Q: The target is an AraC effector-binding domain-containing protein from Thalassotalea marina.

Target sequence: MPIEQEKFTVSIINLPDIQVATLRHIGDPNNVMTTVGKFIEWRRQYHTPPSVSDTYNLLYADPDDVEPQDYQFDICAQTDQPIENQDYGVFTQKIAGGRYAMLKFTGPDSQLSYPLSYLYGTWLEQQGHELRDAPCVIKRIKMFPDVPHHLTEIEILLPIN

Starting minibinder: DEDDDDFDELLKKFLKLLKKLVEEDGDDDDIKILRDSFDDFDFYMWLYWNFYENGKFTFYIGNYEITVDNLDITIRKRER

Co-folded model of the target and the binder:
Amino acid sequence: MPIEQEKFTVSIINLPDIQVATLRHIGDPNNVMTTVGKFIEWRRQYHTPPSVSDTYNLLYADPDDVEPQDYQFDICAQTDQPIENQDYGVFTQKIAGGRYAMLKFTGPDSQLSYPLSYLYGTWLEQQGHELRDAPCVIKRIKMFPDVPHHLTEIEILLPIN
Amino acid sequence: DEDDDDFDELLKKFLKLLKKLVEEDGDDDDIKILRDSFDDFDFYMWLYWNFYENGKFTFYIGNYEITVDNLDITIRKRER
Repeated sequence: MPIEQEKFTVSIINLPDIQVATLRHIGDPNNVMTTVGKFIEWRRQYHTPPSVSDTYNLLYADPDDVEPQDYQFDICAQTDQPIENQDYGVFTQKIAGGRYAMLKFTGPDSQLSYPLSYLYGTWLEQQGHELRDAPCVIKRIKMFPDVPHHLTEIEILLPIN
Repeated sequence: DEDDDDFDELLKKFLKLLKKLVEEDGDDDDIKILRDSFDDFDFYMWLYWNFYENGKFTFYIGNYEITVDNLDITIRKRER
């Protein structure tokens, strides 16, 4: 039975290490889409479209909680090969494996504050889990236009001990 | 970079068209969704991919059919 008072179901899962090619945005949150465009250009040139390489985002802070120049947002594509050329500023990192709280969310990014507030403000406190020193991970599962925009689906992955 | 300037031009044309739609039908829920879509990661990524991979493409937000042909944008409201 779903819990009547809760909007979201959270599962605890274990992930392997995930190797990703990354373009890191540092700066004004309003300029993230310029960084996204640069990463997509890189994905085109190196043939890593979303249909063959899973897309991840790494969230380090609420944009409202940091100065714009300190805001960081990592845009990632899964890769089997380490990146040796950094002309675009793309580098290889690993999303650390281990235990994650997973929340599957259906809806537009403009509504992301709801599941995130639940995870950080309610679920984490009530369950007694502690965060690892690692970013929150967004895995992009169903994307426009494969589904209507309001039915896009992501997994929010919160690293826990 | 000349290729990046072309996509920027498409976005500028979208913003002008959105401004007109908001002035004509600003309370329309589909117009609000279309306007908000440009802040969503997956929509922006898909638009960028299609702009450079396809010469012409069509997509839907609610009752609106949007066709992009290079830098030309056509928006039609579908009947319910």

A: Every structure and binding effect here is computed rather than measured.

Q: The first step is F38M, in the binder's second helix. True or false: the variant is predicted to bind less tightly than the start.

A: True. Neither version has a reliable placement on the target, so contacts cannot explain the drop. The start remains the working design.

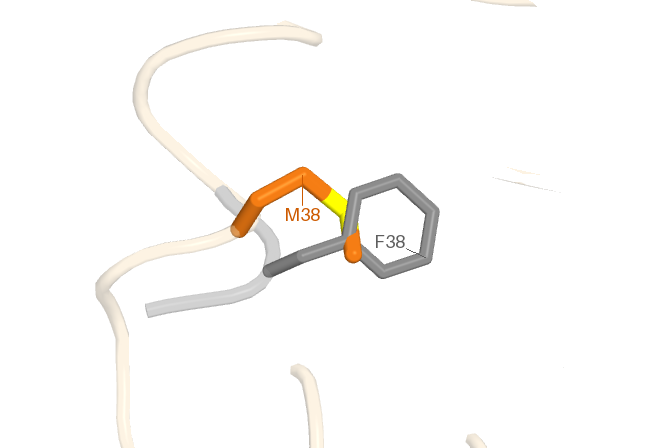
F38M, with no target residue near enough to draw; close-ups show the old side chain in gray, the new in orange and target residues in blue. In every panel, a dashed line is a polar contact in that particular model; only those that persist from model to model count as bonds in the text.

Q: F38L/F41P/Y60W changes helix 2, helix 3 and strand 1, where no contacts are established. Predict the consequence for target engagement.

A: Probably weaker engagement, so the start stays. The pose remains uncertain. Proline can disturb a helix, but its effect is not isolated.

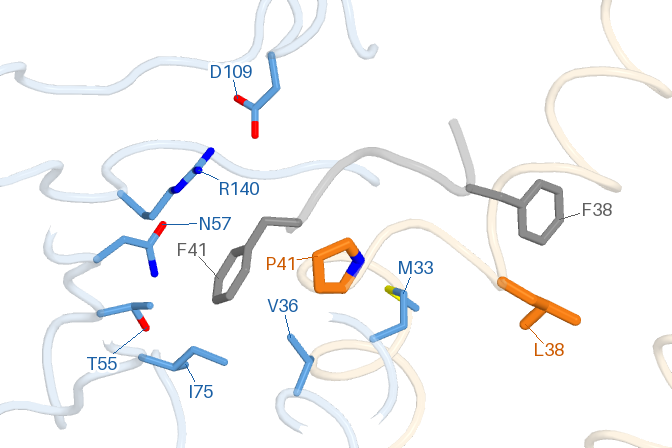
F41P and F38L, with target residues including V36, N57 and R140.

Q: Binder M45, in helix 3, has no known partner. With M45V, is predicted binding tightened or loosened?

A: Loosened, by the look of it, and valine is dropped. There is still no dependable pose, though valine's branching near the backbone generally suits helices poorly.

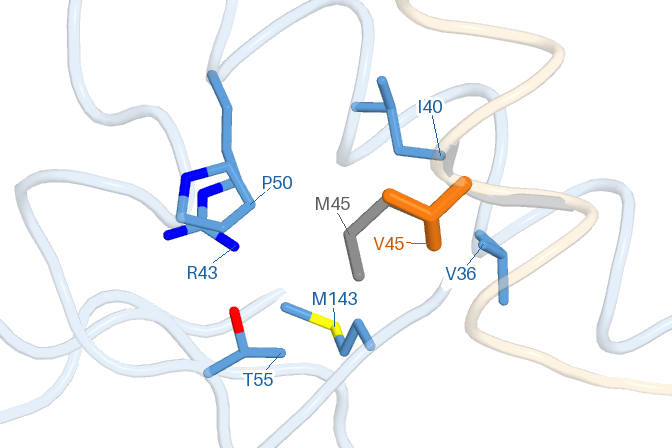
M45V, with target residues including I40, P50 and M143.

Q: D39A/F41L/F59A shrinks side chains in helix 2, helix 3 and strand 1, again without established contacts. What's the computed verdict?

A: Unfavorable: weaker binding. The placement stays too uncertain to suggest why, and the start is retained.

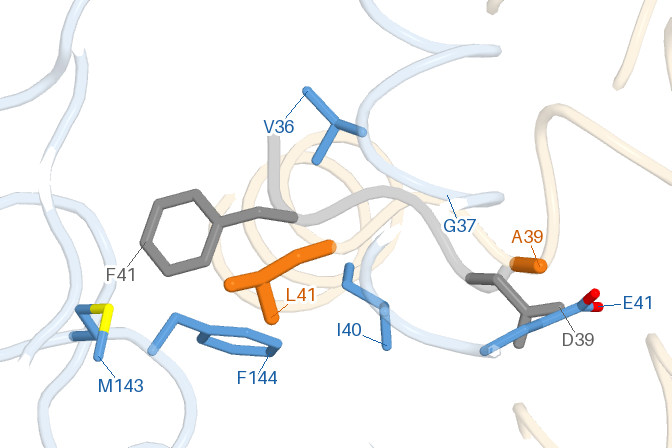
F41L and D39A, with the old binder laid onto the new pose, near target residues including I40, M143 and F144.

Q: W46F/Y52L replaces two helix 3 aromatics that have no defined partners. Does it improve predicted binding, or is it a liability?

A: It improves it and becomes the working design. A credible pose appears, with binder F46 against target F144 and P145, and binder L52 against target E41 and R44. Smaller nonpolar side chains may let the helix settle, though neither substitution can take sole credit.

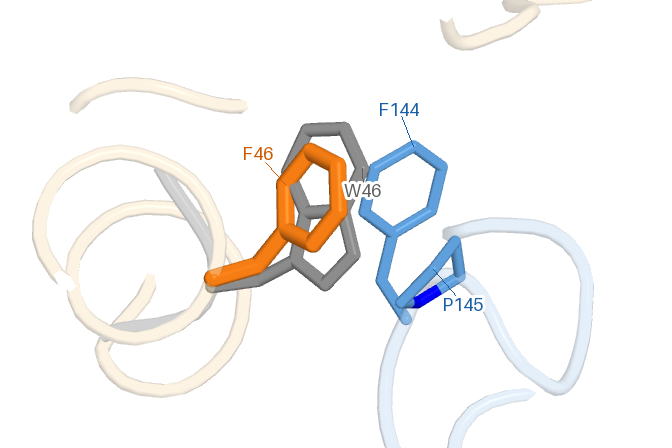
W46F, with target F144 and P145.

Q: Binder L52 rests against target E41 and R44. Determine whether predicted binding rises after L52W.

A: No, it falls, and the pose becomes unreliable. Leucine stays. It probably fits the hydrocarbon stems of these charged residues better than a bulky ring does, consistent with the uncertain poses of the earlier tyrosine designs.

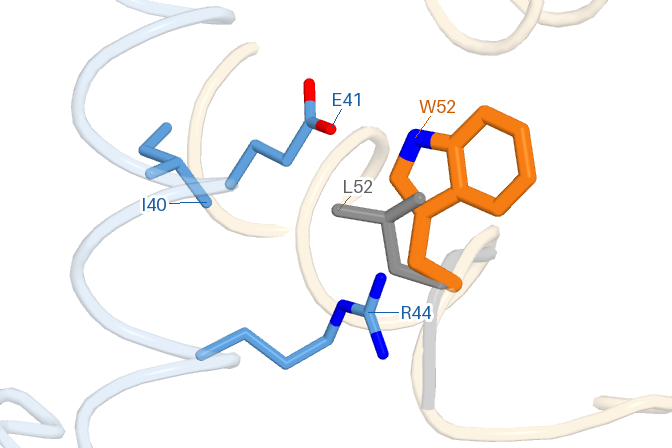
L52W, with target I40, E41 and R44.

Q: Binder I33, in helix 2, touches target H149. True or false: the I33E variant is expected to bind less tightly than the working design.

A: False; it is expected to bind more tightly and is kept. Glutamate touches the same histidine, so the contacts do not explain the gain. A polar group may simply suit this neighbor better.

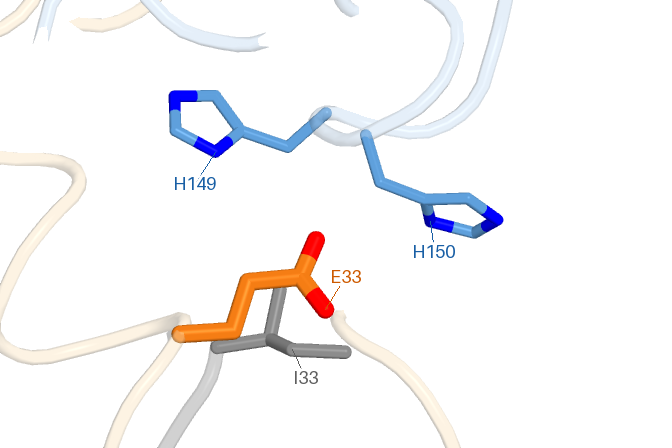
I33E, with target H149 and H150.

Q: Binder F43, in helix 3, lies against target F144. Predict the consequence of F43L.

A: Probably no real change in engagement, so phenylalanine stays. Leucine touches target F144 and H149, and binder D42 gains hydrogen bonds to target H149 and T152. However, binder E33 leaves target H149, and binder E53 loses its salt bridge to target R44. These shifts may cancel.

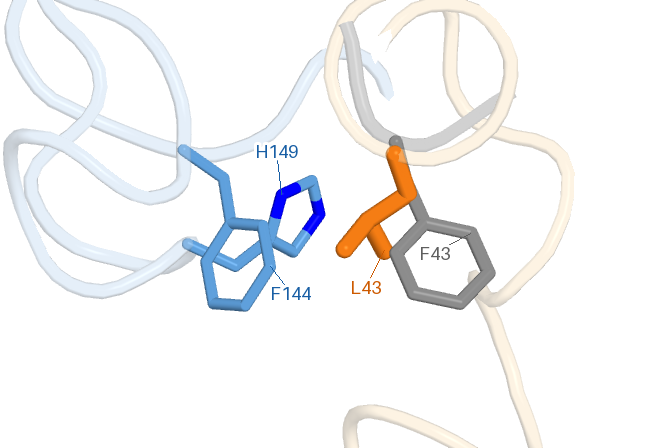
F43L, with target F144 and H149.

Q: Binder F46 sits against target F144 and P145. With F46I, is modelled binding tightened or loosened?

A: Greatly loosened, with no trustworthy pose left, so F46 stays. Isoleucine is also hydrophobic, but its short, branched shape probably covers those target rings poorly.

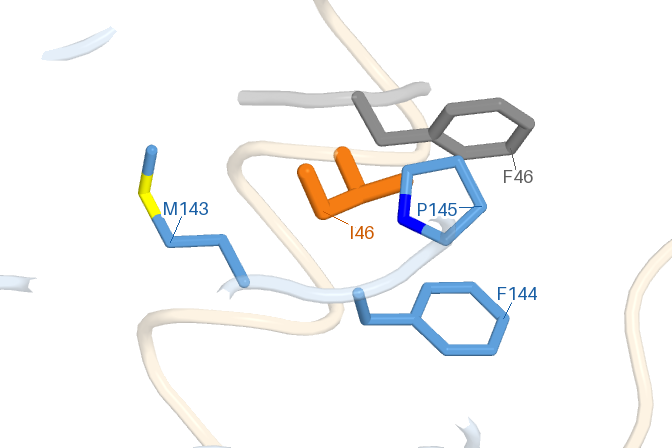
F46I, with target M143, F144 and P145.

Q: Binder D4, in helix 1, lies near the similarly charged target E41. What's the predicted verdict on D4F?

A: Favorable: stronger binding, and it is carried forward. The ring rests on target T34 and G37, while binder D40 picks up target P108. The gain likely combines relief of repulsion with coverage of the helix surface that glycine leaves open.

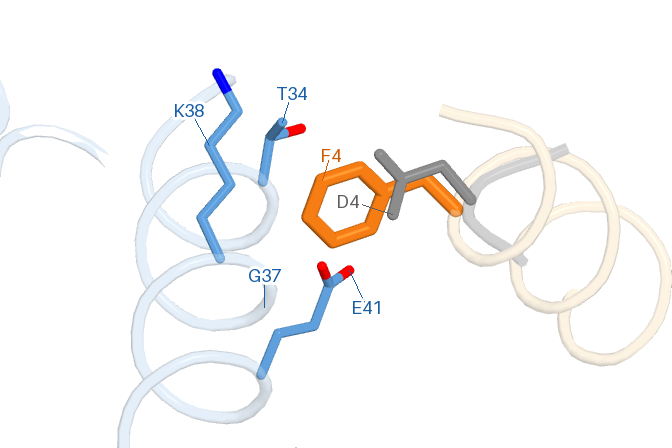
D4F, with target T34, G37, K38 and E41.

Q: In the binder, terminal D1 is also near target E41, and S37 in helix 2 hydrogen-bonds to target H149. Binder F41 touches target V36, T55, I75 and R140, and its backbone bonds to target D109. Is D1S/S37A/F41Q a predicted improvement or a liability?

A: An improvement, and all three are kept. Binder S1 hydrogen-bonds to target E41, and binder A37 rests against target H149. Binder Q41 retains target V36, R140 and D109 and adds a hydrogen bond to target N57. Binder E33 also bonds to target H150, though binder D40 leaves target P108. Less repulsion and better polar pairing plausibly help, but their shares are unknown.

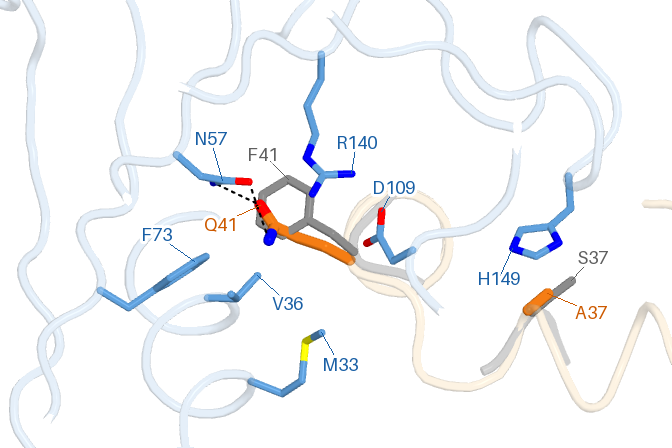
F41Q and S37A, with target residues including V36, N57, R140 and H149.

Q: Binder E33 bonds to target H150, and binder E53 touches target R44. Binder F46 meets target F144 and P145, with binder F59 also on that phenylalanine. Determine whether computed binding rises after E33L/F46Y/E53F/F59L.

A: No, it falls sharply, and the set is discarded. Without a convincing pose, no single cause emerges. Losing glutamates beside histidine and arginine could hurt, as could altering the rings around target F144.

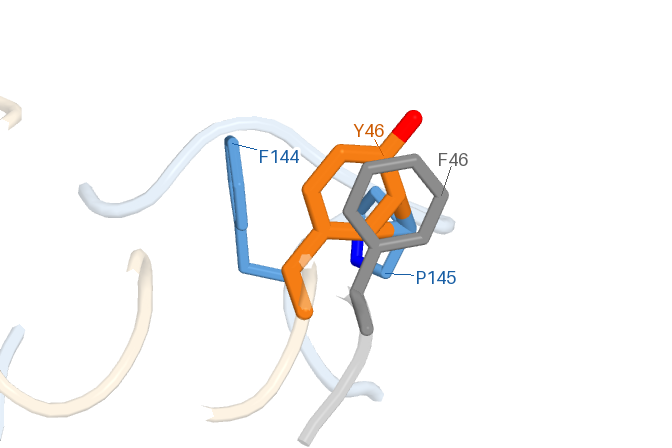
F46Y, with target F144 and P145.

Q: Binder F46 therefore still covers target F144 and P145. True or false: F46S is predicted to bind less tightly.

A: True, by a wide margin, so it is rejected. Serine touches target F144 and bonds to its backbone, but misses target P145. Despite new contacts for binder D40 and D42, binder Y44 loses target G37 and I40, and binder M45 loses target P50. A hydrogen bond apparently cannot replace the nonpolar coverage.

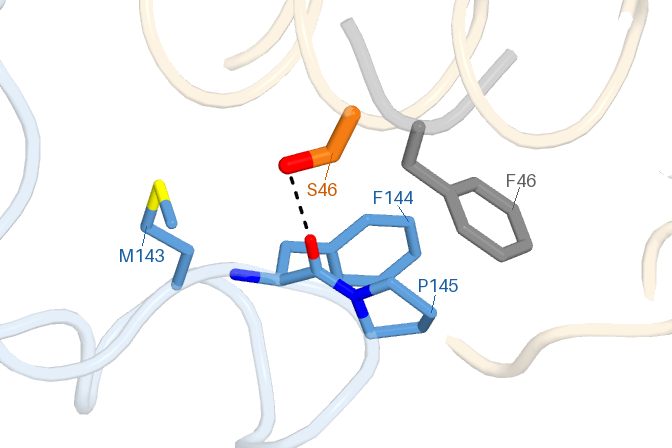
F46S, with target M143, F144 and P145.

Q: Binder E9 and L18, in helix 1, make no lasting target contact. Binder D42, in helix 3, touches target M143 and bonds to the backbone of target F144. Predict the consequence of E9K/L18V/D42N.

A: Probably much weaker engagement, and none is kept. Binder N42 retains target M143 but loses the backbone bond. Binder D40 loses its bond to target D109, and binder Q41 and M45 lose target R140 and P50, respectively. Aspartate may be the better hydrogen-bond acceptor here, although the helix 1 substitutions could also unsettle the fold.

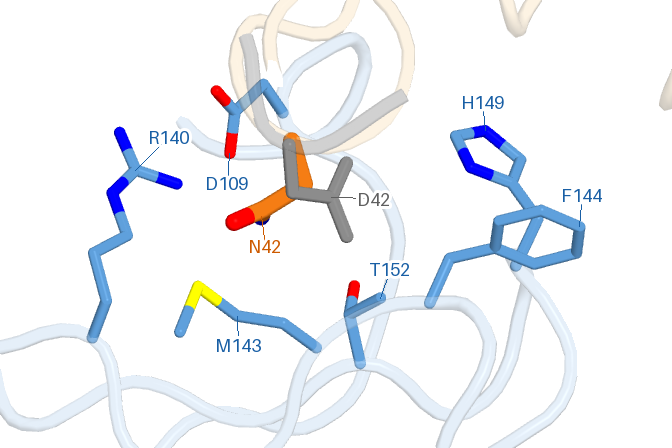
D42N, with target residues including R140, M143 and F144.

Q: Binder Y44, in helix 3, contacts target M33, V36, G37 and I40, and hydrogen-bonds to the backbone of that methionine. With Y44F, is predicted binding tightened or loosened?

A: Tightened, and it joins the working design. Phenylalanine keeps the same neighbors without the bond, suggesting that this greasy patch prefers a plain ring. Binder D36 and D40 gain contact with target P108, while binder W49 loses target P50.

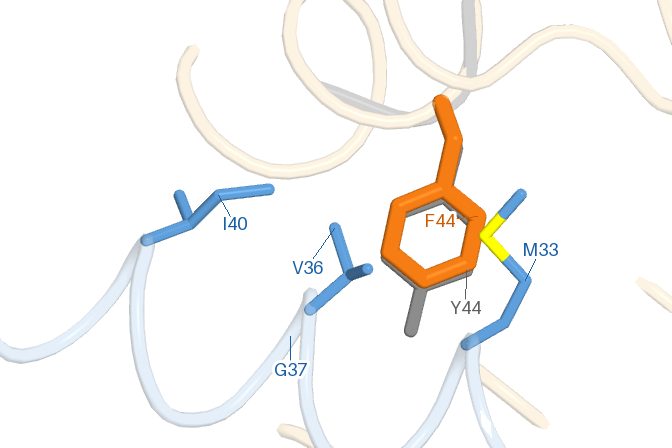
Y44F, with target M33, V36, G37 and I40.

Q: Binder D40, in a loop, touches target P108 and bonds to target H149 and the backbone of target D109, despite sharing the latter's charge. Binder Q41 bonds to target N57, binder F44 covers the greasy patch, and binder W49 meets target R43, R44 and P49. What's the computed verdict on D40H/Q41T/F44I/W49Q?

A: Strongly unfavorable: much weaker binding and no secure pose. The working design stands. Removing two large rings while changing polar partners probably strips away too much, but the effects cannot be separated.

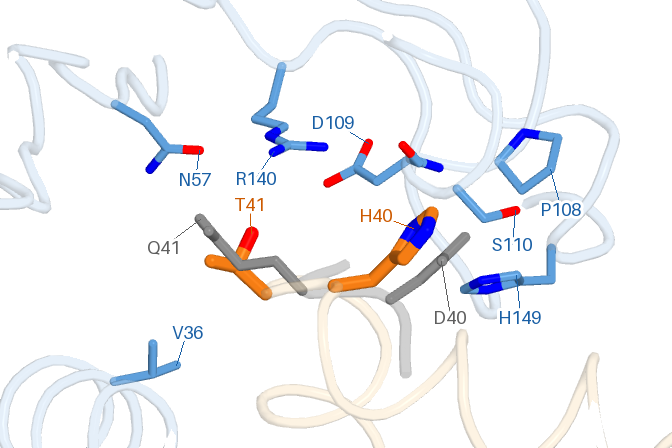
D40H and Q41T, with target residues including N57, P108, D109 and H149.

Q: Binder E23 in helix 1 and N70 in a loop have no persistent target contact. Binder D36, in helix 2, touches target P108, and binder F46 covers target F144 and P145. Is E23K/D36E/F46M/N70G a predicted improvement or a liability?

A: An improvement, and it is adopted. Binder E36 and M46 keep their partners, K23 and G70 stay off the interface, and binder W49 regains target P50. Methionine seems long and flexible enough to stand in for the ring, but the contacts do not reveal which substitution helps.

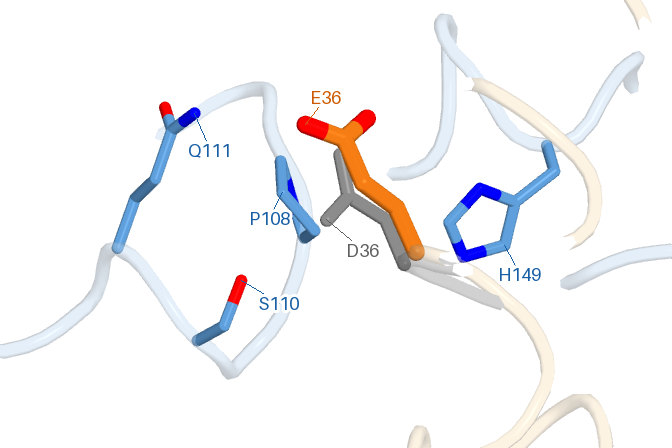
D36E, with target P108, S110, Q111 and H149.

Q: Which design is best overall?

A: That one, with a confident modelled interface and far stronger predicted binding than the start: SEDFDDFDELLKKFLKLLKKLVKEDGDDDDIKELREAFDDQDFFMMLYWNFLENGKFTFYIGNYEITVDGLDITIRKRER

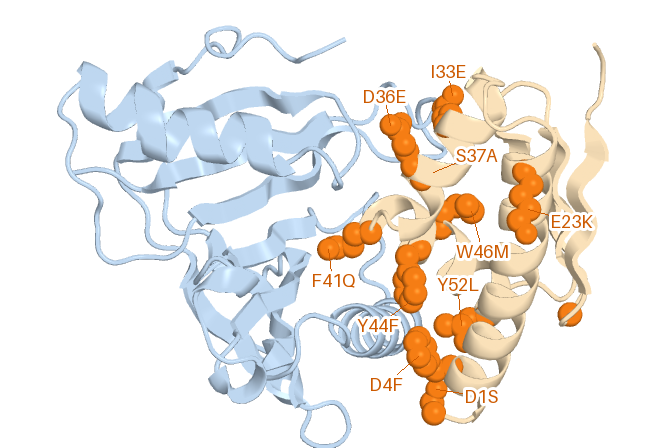
The final complex, with the target pale blue, the binder pale orange and side chains that differ from the start as orange spheres.

Q: What does this target want from a binder?

A: The predictions favor a largely hydrophobic helix 3 spanning two surfaces. On one, binder F44, M45, Y48, W49 and L52 cover the target helix from M33 to R44 and its nearby prolines. Phenylalanine is preferred to tyrosine at binder position 44, and leucine to tryptophan at 52. On the other, binder F43, M46, F59 and I61 gather around target F144. Binder position 43 tolerates leucine, while 46 suits phenylalanine or methionine, which also reach target P145.

Polar partners complete the modelled interface: binder E33 with target H149 and H150, binder D40 with target D109 and H149, binder Q41 with target N57, binder D42 with the backbone of target F144, and binder E53 with target R44. Near target E41, the predictions favor uncharged residues, such as binder S1 and F4.

They argue against acids at those N-terminal positions, isoleucine or serine at binder position 46, a bulky ring at 52, and replacing several interface aromatics and polar partners at once.